# Side-chain swaps in a nanobody against a DUF1652 domain-containing protein

The site on this DUF1652 domain-containing protein posed a mixed chemical problem. A binder had to accommodate a strand with backbone groups available for hydrogen bonding, helical segments bearing both acidic and hydrophobic side chains, and largely polar loops.

Target sequence, possibly one domain of the protein: MDTLTKAEIETALSARLPKCAVKCALNPDGSLSVTVTAHGMDQFTIANINRAHYHGVSGINRLVREIREEMVIARQSFWLSSVG

Starting nanobody: QVQLVESGGGLVQPGGSLRLSCAASGFLTFGDPNVQMGWFRQAPGQGLEAVAAISGADDTTYYADSVKGRFTISRDNSKNTLYLQMNSLRAEDTAVYYCAALRRSPPRRRTYTIYWGQGTLVTVSS

Structure prediction before any mutation:
Amino acid sequence: MDTLTKAEIETALSARLPKCAVKCALNPDGSLSVTVTAHGMDQFTIANINRAHYHGVSGINRLVREIREEMVIARQSFWLSSVG
Amino acid sequence: QVQLVESGGGLVQPGGSLRLSCAASGFLTFGDPNVQMGWFRQAPGQGLEAVAAISGADDTTYYADSVKGRFTISRDNSKNTLYLQMNSLRAEDTAVYYCAALRRSPPRRRTYTIYWGQGTLVTVSS
């Protein structure tokens, strides 16, 4: 992941998350933000991902796992509800 | 840029104590009522486990059953810092501990952003 373009990252994540819409942004500091839209969930963004900690294809697989874990956490209501 | 930086991890004997800190920088403020913050951990070969959370709005807290009575989450809004006090540590508490914050987007569009720290290693070994 740390050597891939934004488009390559989006393609790889989308292929592994077929029920989700995935959009990526590269921040000026080189960090990655990933926005996930899935049916039945609030849209969420995982911000400021340090790409140096995610290497190659195994880095993509790690990020997919972390996205799936966030989807599980959100469904379990771990994050306390708020009215903003 | 928003960053979360954990510190305070290390090697400790069973029964010992550690205090983890998580300093937030950038526009993320832990006193913001739209912000929630928490600690997660990942032990070797395990998935991510939610440990504790606290609301920016009213200090409502959550603790995993495995840490209740031993761990205390708190914050100091003047230092923009989240804490996890870990007492009576056990070998099974060995993990990388991550600070995380969630900020909901106004105006109530059912969206949110999650910021993750880099992690700090806690090793509990006799």

All structures and outcomes here were computed predictions, not laboratory measurements. Residues are numbered sequentially along each chain, without an antibody scheme. Each variant was made from, and compared with, the best nanobody so far, called the parent sequence.

## 1. I54V and R108I

Binder Ile54 in CDR2 grazed target Leu80, and binder Arg108 in CDR3 had no lasting partner. The swaps moved predicted binding in neither direction, and the parent sequence was retained. Neither new residue made a steady target contact, suggesting that both positions were peripheral.

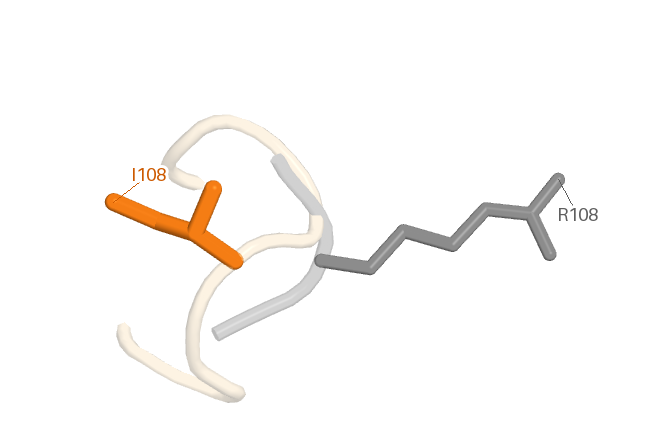
R108I, with the old binder overlaid on the new pose, the old side chain gray and the new orange; target residues, blue in other close-ups, are too distant to appear. The close-ups each come from a single predicted structure, whose polar contacts are dashed; some don't hold up in repeat predictions, and the text doesn't count them.

## 2. A100I and I114N

In CDR3, binder Ala100 rested against target Trp79, while binder Ile114 paired its backbone with target Thr45 and Ala47 and leaned on target Glu70. The modelled interface was likely worse than that of the parent sequence, and the variant was dropped. No reliable pose emerged, so contacts could not explain the loss or assign it to either swap.

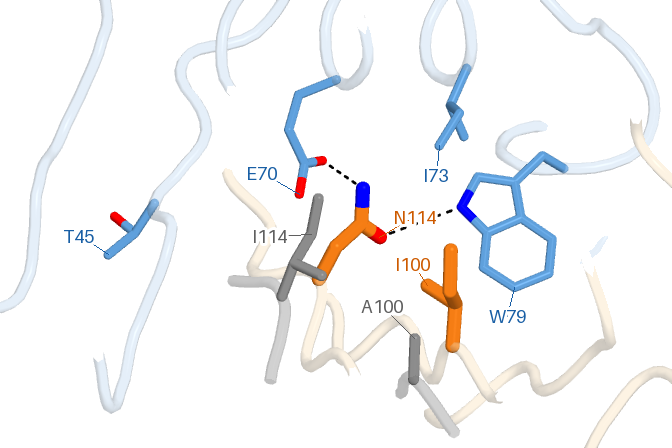
I114N and A100I with target Thr45, Glu70, Ile73 and Trp79.

## 3. R108S and T113L

Binder Arg108 lacked a steady contact, and binder Thr113, also in CDR3, lay against target Thr45. The variant was predicted to bind about as well as the parent sequence and was not kept. Binder Ser108 remained free, and Leu113 preserved the Thr45 contact. Target Asn48 exchanged binder Val2 for Tyr115 and Trp116 as partners, and binder Gln118 reached target His53, without evident benefit.

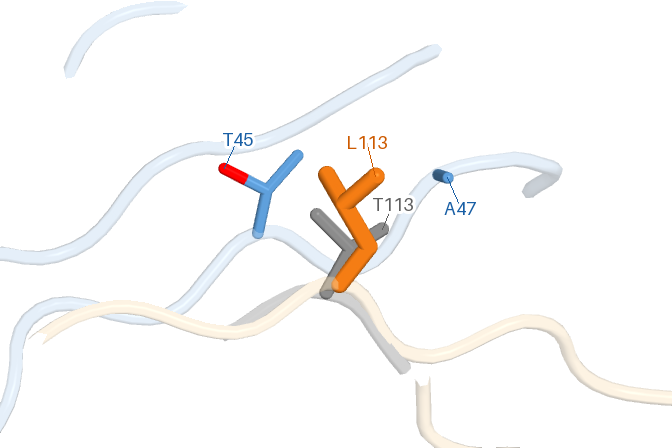
T113L with target Thr45 and Ala47.

## 4. Y62F and T113S

Binder Tyr62 in CDR2 touched target Phe78, and binder Thr113 touched target Thr45. Computed binding was judged equivalent, leaving the parent sequence in place. Binder Phe62 still met Phe78, suggesting that the hydroxyl was dispensable, while binder Ser113 only brushed target Thr45 and Ala47. Binder Ile114 gained contact with target Trp79, and target Asn48 changed partners as in variant 3.

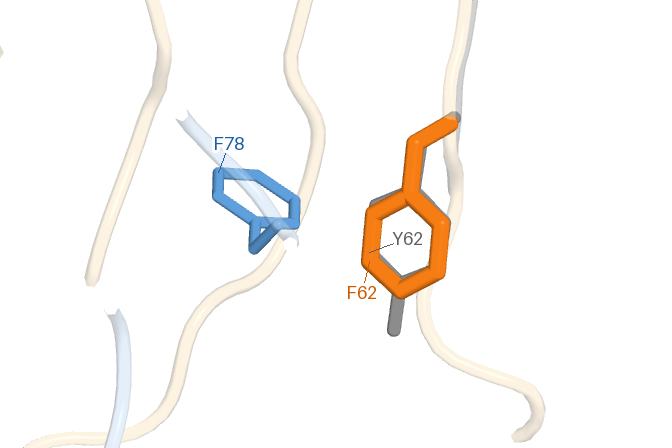
Y62F with target Phe78.

## 5. Y112L and T113H

Binder Tyr112 in CDR3 lay against target Asp42 and Phe44, paired its backbone with target Gln43 and Thr45, and hydrogen-bonded to target Glu70. Its neighbour Thr113 touched target Thr45. Incorporating both swaps was predicted to reduce affinity sharply, and they were discarded. No dependable pose was found. Losing the well-connected tyrosine side chain seemed the likelier cause, since position 113 had accepted other residues, but Y112L was not tested alone.

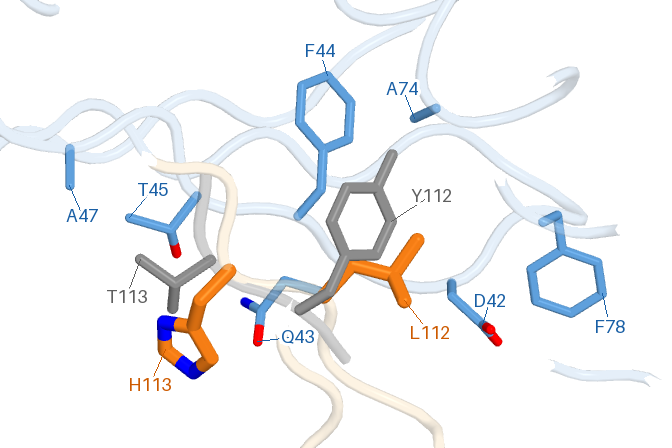
Y112L and T113H with target Asp42, Gln43, Phe44, Thr45 and Ala47.

## 6. I114H

Binder Ile114 sat against target Glu70, its backbone bonded to target Thr45 and Ala47. The swap sent predicted binding steeply downward and was rejected. The nanobody could not be placed with confidence, so any explanation was tentative: a rigid imidazole may have fitted poorly where the paired backbone held the side chain close to the target.

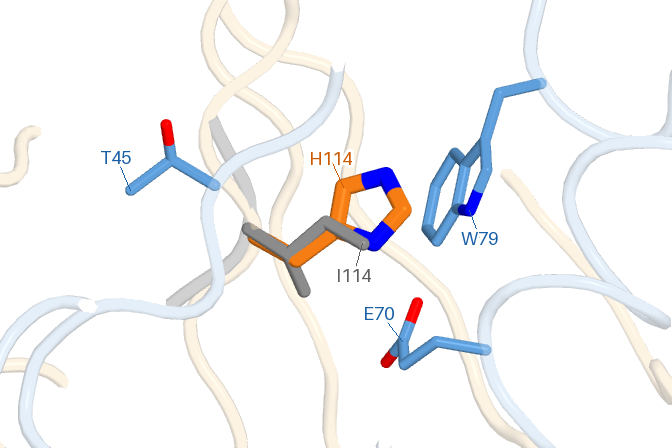
I114H with target Thr45, Glu70 and Trp79.

## 7. Q36N and M37V

In CDR1, binder Gln36 contacted target Trp79 and Leu80 and hydrogen-bonded to the latter's backbone, while binder Met37 skimmed Trp79. The modelled interface was likely better, and this variant became the parent sequence.

Binder Asn36 lay against target Trp79 and bonded to its backbone, whereas binder Val37 remained marginal. Binder Ala53 gained contact with Trp79 and binder Tyr112 with target Leu80, although binder Phe40 lost target Phe78. The shorter amide may have seated the tryptophan more snugly, but the two swaps were not separated.

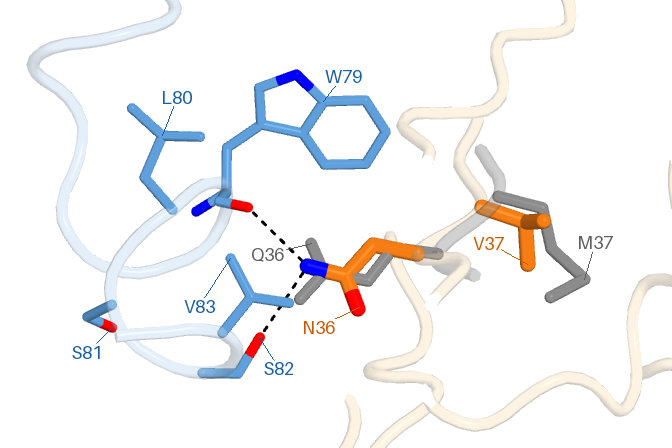
Q36N and M37V with target Trp79, Leu80, Ser81, Ser82 and Val83.

## 8. I114S

Binder Ile114 still paired with target Thr45 and Ala47 and presented a hydrocarbon side chain to target Glu70. The variant was predicted to bind more avidly than the parent sequence and replaced it.

Binder Ser114 preserved the backbone pairing and hydrogen-bonded to Glu70, as did binder Trp116. Binder Arg110 regained the backbone bond to target Gln43 seen at the start. A small hydroxyl probably suited the carboxylate while leaving room for the neighbouring indole. Polarity alone seemed insufficient, given the histidine result and, less directly, the asparagine result.

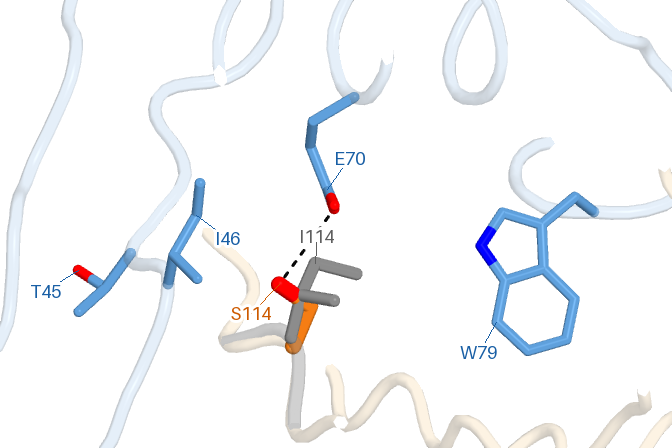
I114S with target Thr45, Ile46, Glu70 and Trp79.

## 9. R104Y and R110G

In CDR3, binder Arg104 formed a salt bridge with target Asp42 and touched target Leu80 and Val83. Binder Arg110 shared a backbone hydrogen bond with target Gln43. Computed binding was judged worse, so both arginines stayed. Binder Tyr104 kept only the Val83 contact, while Gly110 maintained the backbone bond. Lost positive charge near the aspartate or added flexibility from glycine could each have contributed.

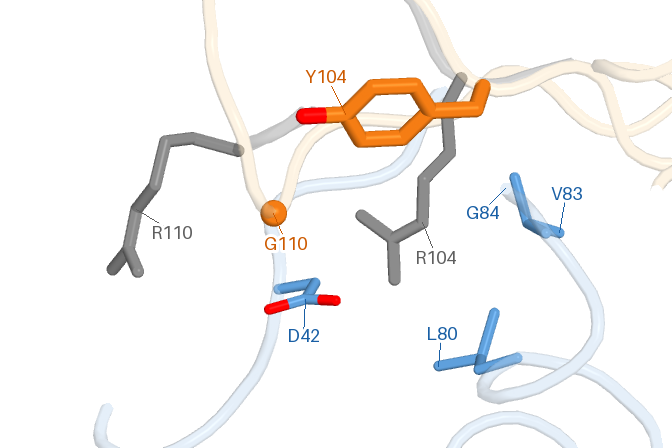
R104Y and R110G with target Asp42, Leu80, Val83 and Gly84.

## 10. A57L and T113H

Binder Ala57 in CDR2 grazed target Ser82 and Val83, and binder Thr113 rested on target Thr45. The swaps were predicted to leave affinity essentially unaltered and were not adopted. Binder Leu57 found no steady partner, binder His113 touched target Thr45 and Ala47, and binder Tyr115 reached target Asn48. This apparent tolerance of histidine pointed further toward Y112L as the liability in variant 5.

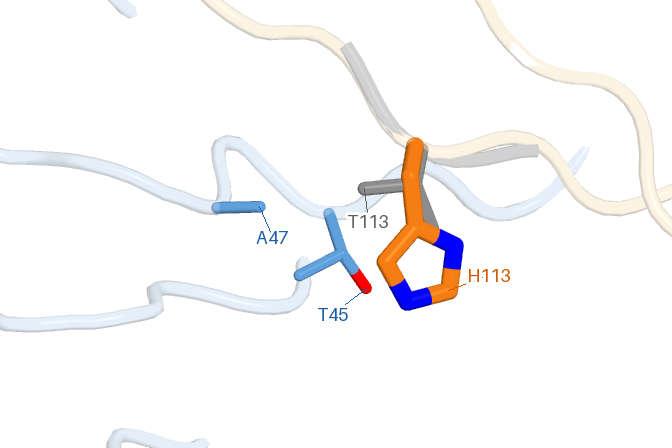
T113H with target Thr45 and Ala47.

## 11. T60S

Binder Thr60 in CDR2 had no persistent contact with the target. Predicted binding stayed about level, and the parent sequence stood. Serine made no steady contact either, so the deleted methyl group had probably contributed little.

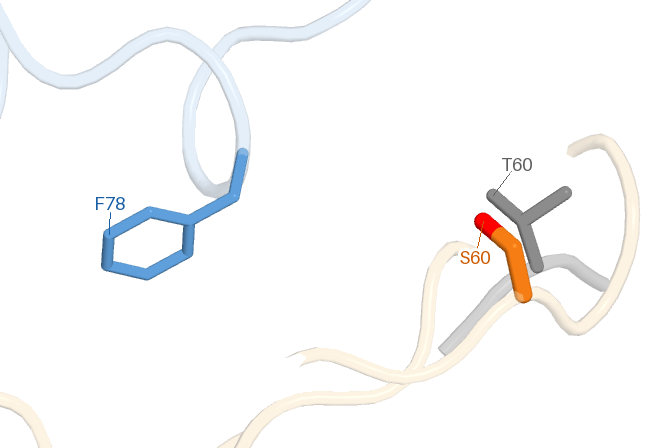
T60S with target Phe78.

## 12. N36W

Binder Asn36 lay against target Trp79 and, in the current parent sequence, hydrogen-bonded to that residue's backbone and to target Ser82. The modelled interface was likely worse after the swap, and asparagine was retained. Binder Trp36 still touched Trp79 but made neither hydrogen bond, and binder Trp116 lost contact with target Ile73. A larger nonpolar surface apparently could not replace a compact, well-placed amide.

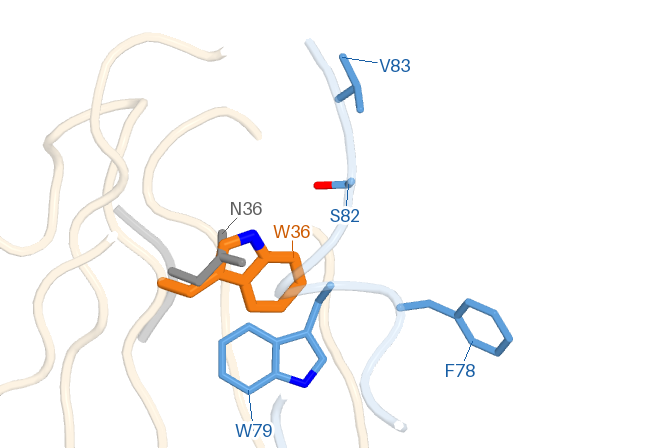
N36W with target Phe78, Trp79, Ser82 and Val83.

## 13. T61S and S114G

Binder Thr61 in CDR2 had no steady partner, whereas binder Ser114 bonded to target Glu70 and to the backbone of target Thr45 and Ala47. The variant was predicted to bind far less avidly and was discarded. It gave no trustworthy pose. S114G was the more plausible cause, because glycine removes the hydroxyl and can loosen a strand, although an effect of T61S was not excluded.

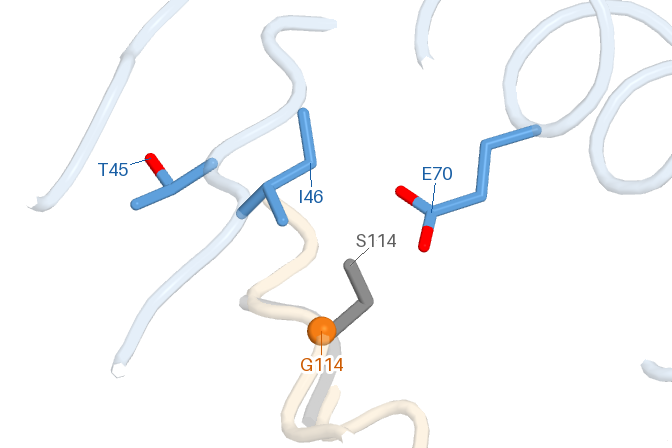
S114G with target Thr45, Ile46 and Glu70.

## 14. A53W

Binder Ala53 in CDR2 nestled against target Phe78 and Trp79. Computed binding was judged worse, and alanine stayed. Binder Trp53 touched both rings, but binder Tyr62 lost its contact with Phe78. New contacts from binder Tyr115 to target Asn48 and from binder Trp116 to target Glu70 did not compensate. The indole may have crowded an aromatic cluster that a methyl group had accommodated.

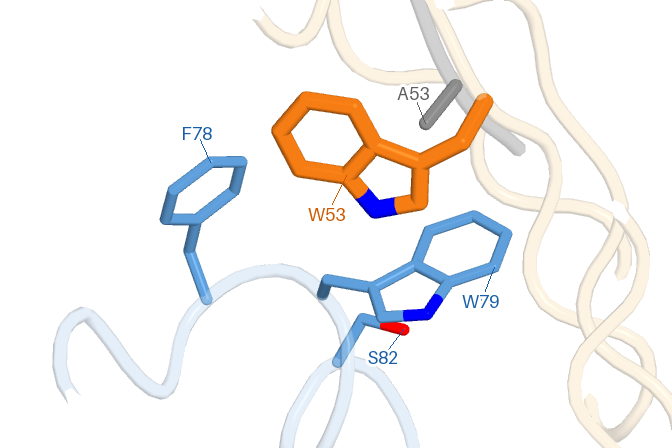
A53W with target Phe78, Trp79 and Ser82.

## 15. S55H and A100M

Binder Ser55 in CDR2 brushed target Ser82, and binder Ala100 supported target Trp79. Incorporating the swaps was predicted to reduce affinity, so neither was kept. Binder His55 touched target Phe78 and bonded to its backbone, and binder Met100 still met Trp79, but binder Arg110 lost its backbone bond to target Gln43. Extra bulk may have shifted the nanobody. Both variants that enlarged position 100 fared worse, though each carried a second swap.

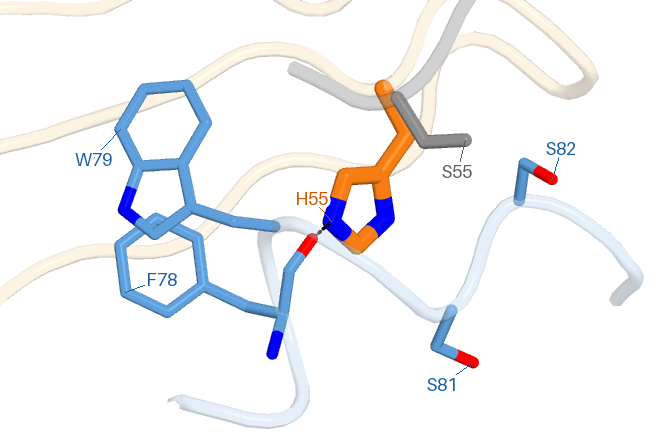
S55H with target Phe78, Trp79, Ser81 and Ser82.

## 16. T60I and L102Y

Binder Thr60 had no lasting contact, while binder Leu102 in CDR3 lay against target Trp79 and Leu80. Predicted binding moved downward, and the parent sequence was retained.

Binder Ile60 remained unengaged. Binder Tyr102 kept the leucine's partners, reached target Ile73 and Glu70, and joined binder Tyr112 in hydrogen-bonding to the glutamate. However, binder Leu48 lost target Ile73, and binder Ala100 lost target Trp79. The tyrosine probably made its new contacts at the expense of existing packing.

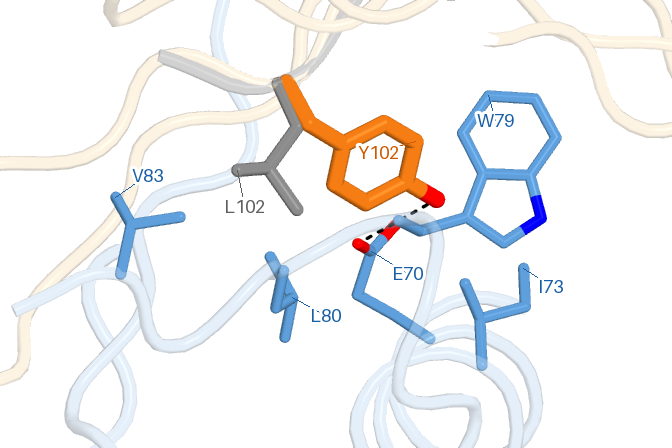
L102Y with target Glu70, Ile73, Trp79, Leu80 and Val83.

## 17. A57G and P107V

Binder Ala57 only skimmed target Ser82 and Val83, and binder Pro107 in CDR3 had no steady partner. The modelled interface was likely better than that of the parent sequence, and both swaps were carried forward.

Binder Gly57 formed a backbone-to-backbone hydrogen bond with target Ser82, and binder Ser55 and Asp58 settled against target Val83. Binder Val107 stayed unengaged, but binder Arg110 regained its original salt bridge with target Asp42. Glycine may have allowed a closer approach than alanine or leucine, while removing proline may have relaxed CDR3. Neither effect was isolated.

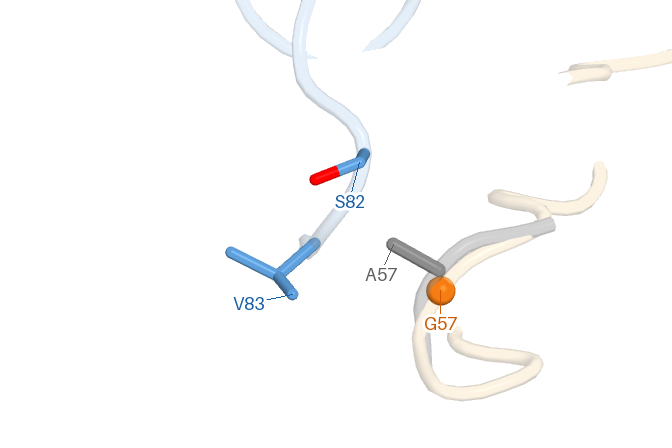
A57G with target Ser82 and Val83.

## The resulting nanobody

The best design combined Q36N, M37V, A57G, P107V and I114S. It was predicted to bind far better than the starting nanobody, with a confidently modelled interface.

Final sequence: QVQLVESGGGLVQPGGSLRLSCAASGFLTFGDPNVNVGWFRQAPGQGLEAVAAISGGDDTTYYADSVKGRFTISRDNSKNTLYLQMNSLRAEDTAVYYCAALRRSPVRRRTYTSYWGQGTLVTVSS

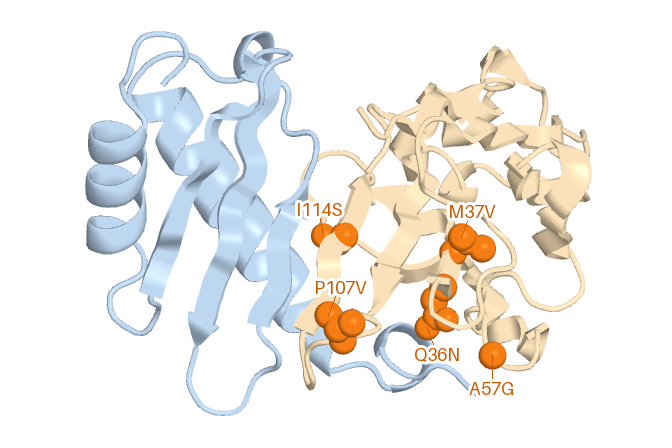
The whole final complex, with the target pale blue, the binder pale orange and side chains that differ from the start as orange spheres.

## What this target wants from a binder

The predictions favoured a CDR3 that paired its backbone with target Gln43, Thr45 and Ala47 through binder positions 110, 112 and 114. Tyrosine appeared important at 112, whereas 113 accepted varied side chains. The clearest preference was at 114, where serine offered a small hydrogen-bond donor to target Glu70. Binder Arg104 and Arg110, each modelled at times in a salt bridge with target Asp42, seemed worth keeping.

Around target Ile73, Phe78, Trp79 and Leu80, the favoured surface combined binder framework residues Phe40, Leu48 and Ala50 with an aromatic ring at binder position 62, leucine at 102, alanines at 53 and 100, and a short amide at 36. Glycine at binder position 57 accompanied closer engagement of the target's terminal residues.

The predictions argued against histidine at binder position 114 and tryptophan at 36 or 53. With less certainty, because the swaps came in pairs, they also disfavoured glycine or asparagine at 114, leucine at 112, loss of both arginines, and larger residues at 55, 100 or 102. Added bulk near the target's aromatic pair tended to displace existing contacts, and the models preferred compact residues that left room for hydrogen bonds.